Substitutions in an antibody Fv modelled against a Dysgonomonas winged helix-turn-helix protein

The target was a winged helix-turn-helix domain-containing protein from Dysgonomonas.

Target sequence: MVKRDINIRAKFIRGLLLTNKEMSLRQIVEITKHDDITVAVTIGWLLHDERIKAYKDQFGSIHLVFDSPISEIYY

Starting Fv, with heavy (H:) and light (L:) chains each numbered sequentially: VH: QVQLVQSGAEVKKPGASVKVSCRASGYSITIDFIHWVRQAPGQGLEWMGWSWPVADMTNYTQKFQGRVTLTTDTSINTAYMELSRLRPDDTAVYYCARTASNVKTLGGIDPWGQGTLVTVSS VL: QSVLTQPPSASGSPGQSVTISCTGTSNDIGKYDYFSWYQHHPGKAPKLMIYEVSKGPSGVPDRFSGSKSGNTASLTVSGLQAEDEADYYCNSIGSDFRIVFGGGTKLTVL

All structures and outcomes were computed rather than measured, with changes in binding reflecting how a structure prediction model rated each variant's interface.

The first trial, H:G107Y in CDR-H3, ranked about level with the starting design, which remained the parent. Neither glycine nor tyrosine made steady contact with the target, so the added aromatic ring apparently had nothing to engage.

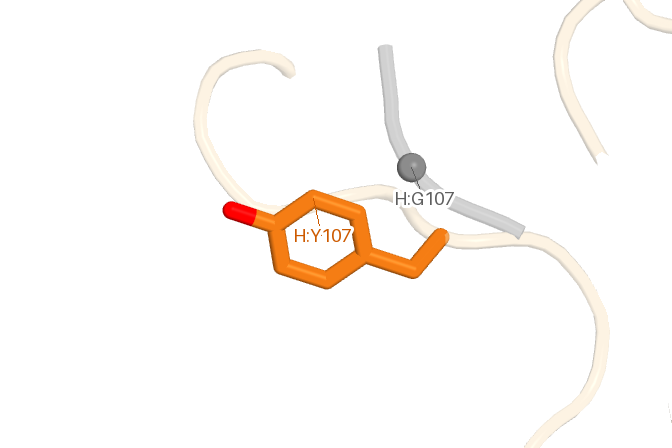
H:G107Y, with the old side chain gray and the new one orange; target residues, blue in these close-ups, are too distant to be drawn here. Only one of the repeated predictions is pictured each time, with dashes for its possible hydrogen bonds; the discussion ignores those that don't recur across predictions.

L:I93F in CDR-L3 ranked higher and became the new parent. L:Ile93 had rested against the target's Ile31 and Lys33, where a helix gives way to a loop. L:Phe93 instead formed a backbone hydrogen bond with Lys33, and L:Asn27 gained one to the same residue. Since the ring showed no steady packing of its own, it may have helped by settling the light-chain loops into a better position for hydrogen bonding.

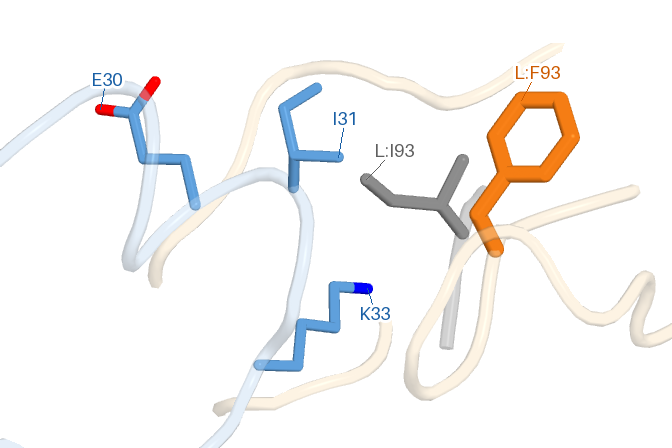
L:I93F with target Glu30, Ile31 and Lys33.

With L:F97L, also in CDR-L3, the design ranked far lower. L:Phe97 had packed against the target's Ile31, whereas the leucine variant could not be placed on the target with confidence, leaving its contacts unknown. Leucine is hydrophobic too, so the size and flat shape of the ring probably mattered, whether for covering Ile31 or for supporting the loop.

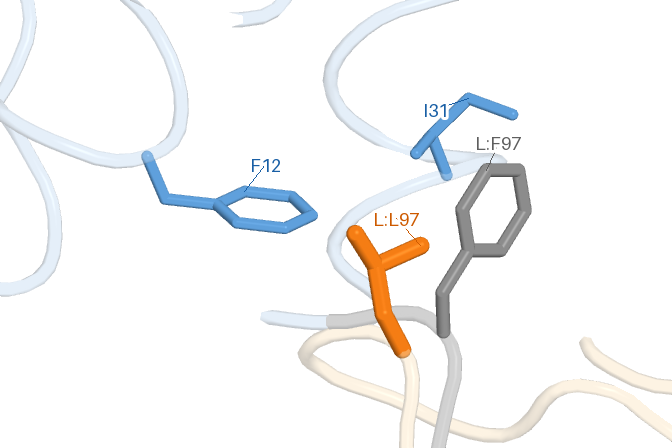
L:F97L, laid onto the parent's pose, with target Phe12 and Ile31.

The CDR-H3 substitution H:L106I ranked lower than the parent. H:Leu106 had only grazed the target's Ile31, and isoleucine made no steady contact. So faint a contact hardly explains the result, though moving the side-chain branch closer to the backbone may have disturbed the loop.

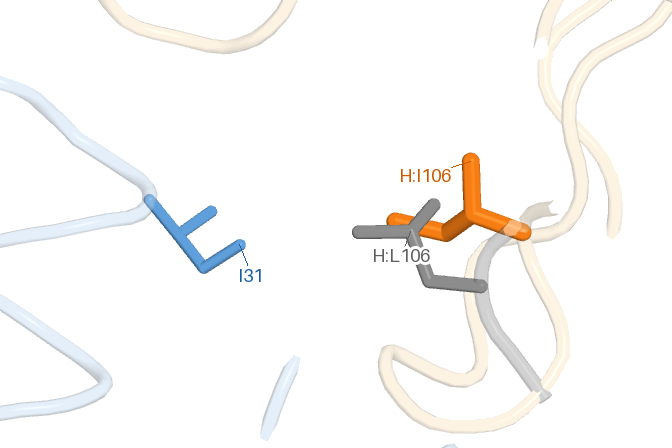
H:L106I with target Ile31.

L:S95R in CDR-L3 left the ranking essentially unchanged and was not kept. L:Ser95 had lain at the fringe of the target's Thr32, Lys33 and His34, while arginine packed against His34. The long, charged side chain found room but formed no salt bridge, consistent with a tolerant position at the edge of the interface.

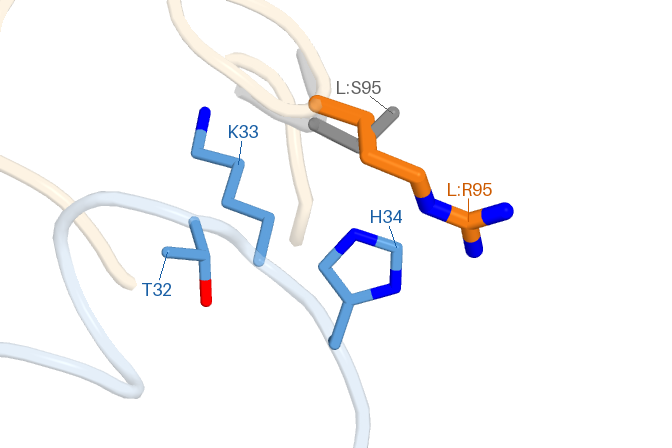
L:S95R with target Thr32, Lys33 and His34.

At the neighbouring position, L:D96N ranked far lower. L:Asp96 had packed against the target's Phe12 and hydrogen-bonded to His34, with its main chain bonded to that of Thr32. Asparagine held no steady contact, although L:Phe97 now reached Phe12. Because the two side chains are nearly the same size, the loss suggested that the carboxylate, a charged hydrogen-bond acceptor well suited to histidine, helped anchor this loop.

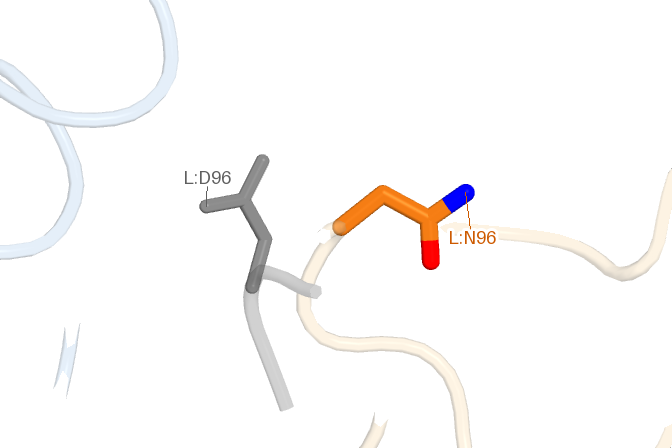
L:D96N, with the parent laid onto the new pose and no target residue near enough to be drawn.

H:V103L in CDR-H3 ranked higher and was carried forward alongside L:I93F. H:Val103 had packed against the target's Asn20 and Ile31. Leucine kept the backbone hydrogen bond to Asn20 but packed against Gln27 and Ile31, which lie about a helical turn apart. Elsewhere, H:Asn102 gained a hydrogen bond to the backbone of Thr19, and L:Asp96 gained a main-chain bond with Ile31. The longer hydrophobic side chain seemed to fit this helix better, seating both CDR3 loops more closely.

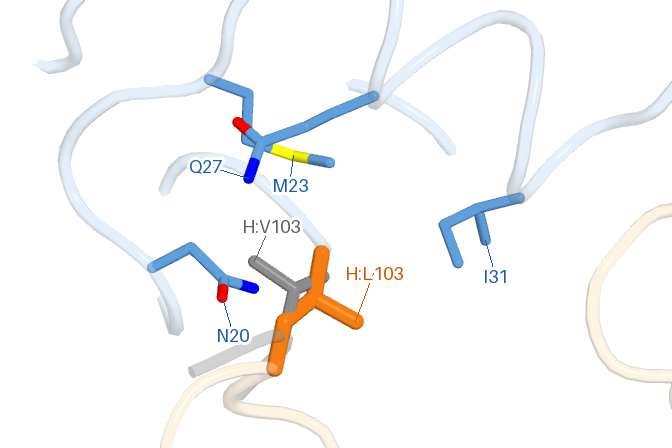
H:V103L with target Asn20, Met23, Gln27 and Ile31.

Against this new parent, H:S101A in CDR-H3 ranked about the same and was not adopted. H:Ser101 had hydrogen-bonded to the target's Thr19 through both side chain and backbone. Alanine lost those bonds but still packed on Thr19 and kept the backbone bond to Asn20. H:Asn102 also released Thr19, while H:Ile31 moved against it. The hydroxyl thus appeared dispensable, perhaps because packing compensated.

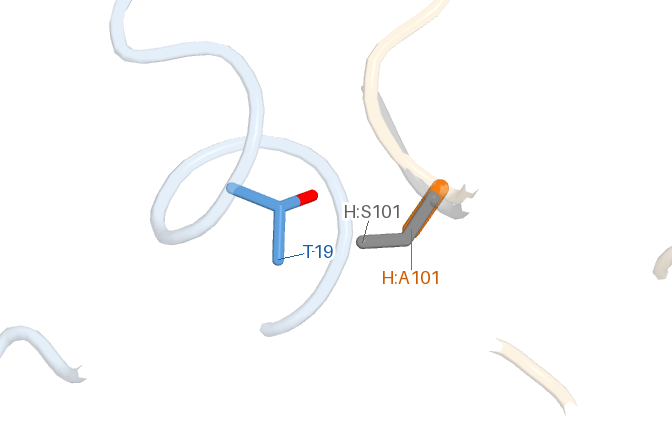
H:S101A with target Thr19.

A lower ranking followed H:I31K in CDR-H1. H:Ile31 had only brushed the target's Thr19, and lysine packed against it. However, the backbone hydrogen bonds linking Thr19 to H:Ser101 and H:Asn102 disappeared, H:Leu103 shifted from Gln27 toward Asn20 and Met23, and L:Phe97 picked up Phe12. The lysine gained no charge partner and may have displaced CDR-H3.

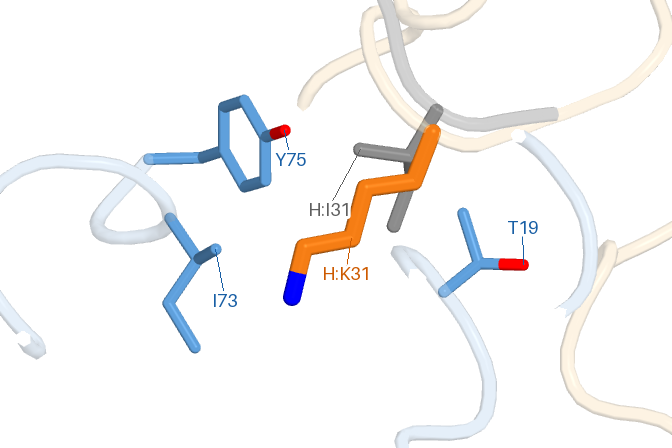
H:I31K with target Thr19, Ile73 and Tyr75.

H:F33L, also in CDR-H1, ranked far below the parent. Both phenylalanine and leucine packed against the target's Phe12, but the surroundings changed. H:Leu103 left Gln27 and Ile31 for Leu16, Asn20 and Met23, and H:Asn102 lost its bond to Thr19. Merely touching Phe12 was evidently insufficient, and the aromatic ring probably both matched it better and helped position CDR-H3.

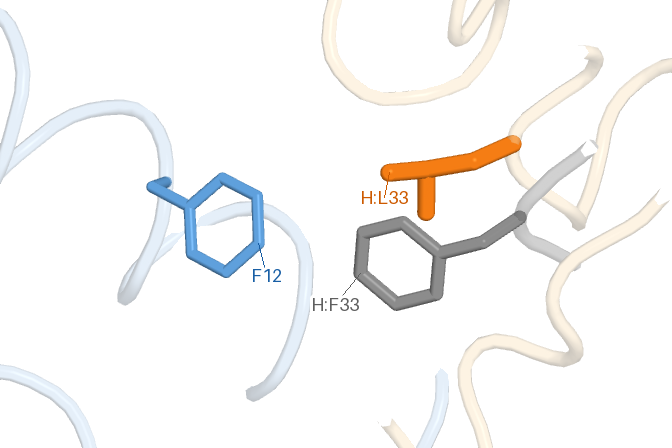
H:F33L with target Phe12.

L:S95R, tried again on the parent that now carried H:Leu103, once more ranked neither higher nor lower and was set aside. Arginine replaced the serine's glancing contacts along target residues Ile31 to His34 with packing on His34. L:Tyr34 lost its contact with Glu30, and L:Asp96 its main-chain bond with Ile31, without evident net cost.

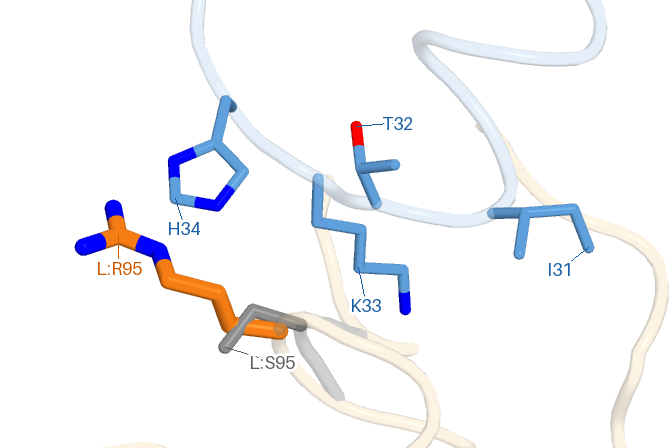
L:S95R with target Ile31, Thr32, Lys33 and His34.

H:F33W ranked lower. Tryptophan kept the phenylalanine's contact with the target's Phe12 and added Leu16, while L:Phe93 gained packing on Ile31. Yet H:Leu103 again abandoned Gln27 and Ile31, moving to Asn20 and Met23, and H:Asn102 lost Thr19. Taken with the milder penalty here than for leucine, this suggested that the position favored an aromatic ring, but one no larger than phenylalanine.

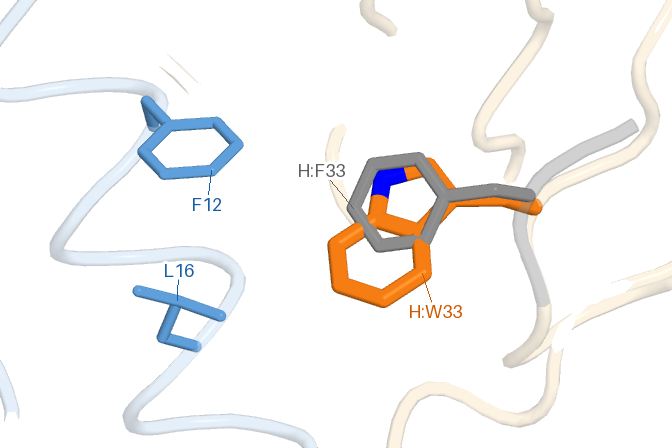
H:F33W with target Phe12 and Leu16.

The CDR-L1 variant L:Y34D ranked far lower. L:Tyr34 had packed against the target's Glu30 and Ile31, whereas aspartate formed a salt bridge with Lys33. L:Asp96 lost its Phe12 packing and its main-chain bond with Ile31, H:Asn102 lost Thr19, and L:Phe97 gained Phe12. The ion pair apparently could not replace the ring's broad cover of the helix, and a negative charge near Glu30 may have added to the cost.

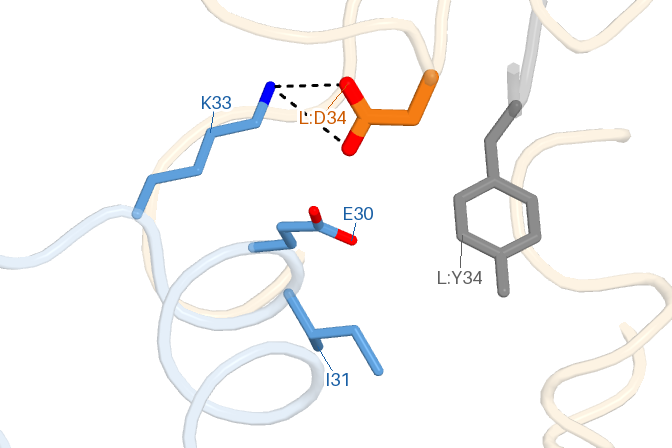
L:Y34D with target Glu30, Ile31 and Lys33.

L:D96E ranked below the parent as well. Glutamate preserved the aspartate's packing on the target's Phe12 and its hydrogen bond to His34, but lost the packing on His34 and the main-chain bonds with Ile31 and Thr32. Retaining the charge was less damaging than the earlier switch to asparagine, but the extra methylene probably held the loop's backbone too far from the target.

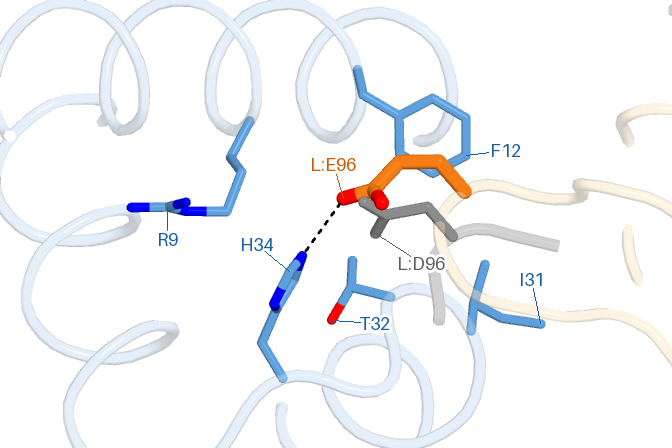
L:D96E with target Arg9, Phe12, Ile31, Thr32 and His34.

H:N102G in CDR-H3 ranked lower. H:Asn102 had hydrogen-bonded to the backbone of the target's Thr19, while glycine only skimmed Thr19 and Asn20. Backbone bonds from H:Ser101 to Thr19 and from L:Asp96 to Ile31 were also lost, although H:Ile31 gained packing on Thr19 and Tyr75. Since the asparagine's bond had vanished harmlessly with H:S101A, glycine's flexibility may have contributed to the decline.

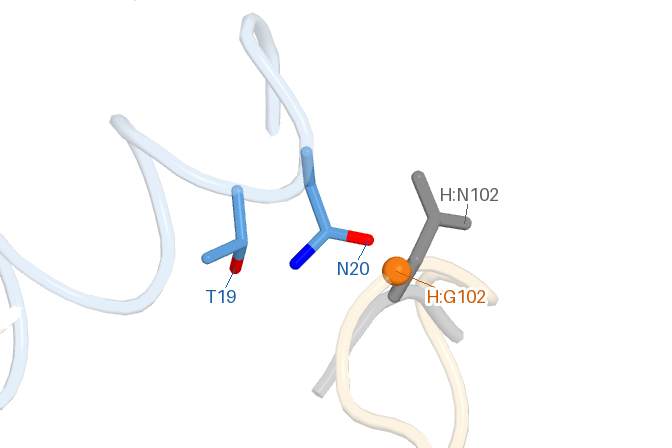
H:N102G with target Thr19 and Asn20.

The best design overall carried L:I93F + H:V103L. It ranked far higher than the starting Fv, and its interface was predicted with confidence.

Final sequence: VH: QVQLVQSGAEVKKPGASVKVSCRASGYSITIDFIHWVRQAPGQGLEWMGWSWPVADMTNYTQKFQGRVTLTTDTSINTAYMELSRLRPDDTAVYYCARTASNLKTLGGIDPWGQGTLVTVSS VL: QSVLTQPPSASGSPGQSVTISCTGTSNDIGKYDYFSWYQHHPGKAPKLMIYEVSKGPSGVPDRFSGSKSGNTASLTVSGLQAEDEADYYCNSFGSDFRIVFGGGTKLTVL

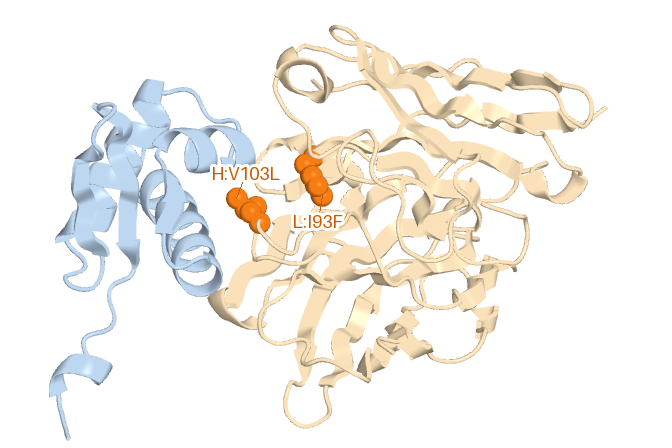
The final complex, with the target pale blue, the Fv pale orange and the side chains that differ from the start shown as orange spheres.

Taken together, the predictions favored a binder that covered the target's Phe12 and Ile31 with well-fitted hydrophobic side chains. Phe12 was surrounded by H:Phe33, H:Trp50, H:Trp52 and H:Met57, of which only position 33 was varied, and there phenylalanine outranked both leucine and tryptophan. Around Ile31, the preferred residues were leucine at H:103, reaching Gln27, and the aromatic L:Tyr34 and L:Phe97, with leucine also favored over isoleucine at nearby H:106.

Hydrogen bonds completed the modelled interface. The stretch from Ile31 to His34 favored the short, acidic L:Asp96, together with L:Phe93 and its backbone bond to Lys33. At Thr19 and Asn20, asparagine was preferred to glycine at H:102, while either serine or alanine served at H:101. The substitutions tried at L:95 and H:107 made little difference. The predictions argued against shrinking the interface aromatics, enlarging H:Phe33, neutralizing or lengthening L:Asp96, placing lysine at H:31, and trading the packing of L:Tyr34 for a salt bridge.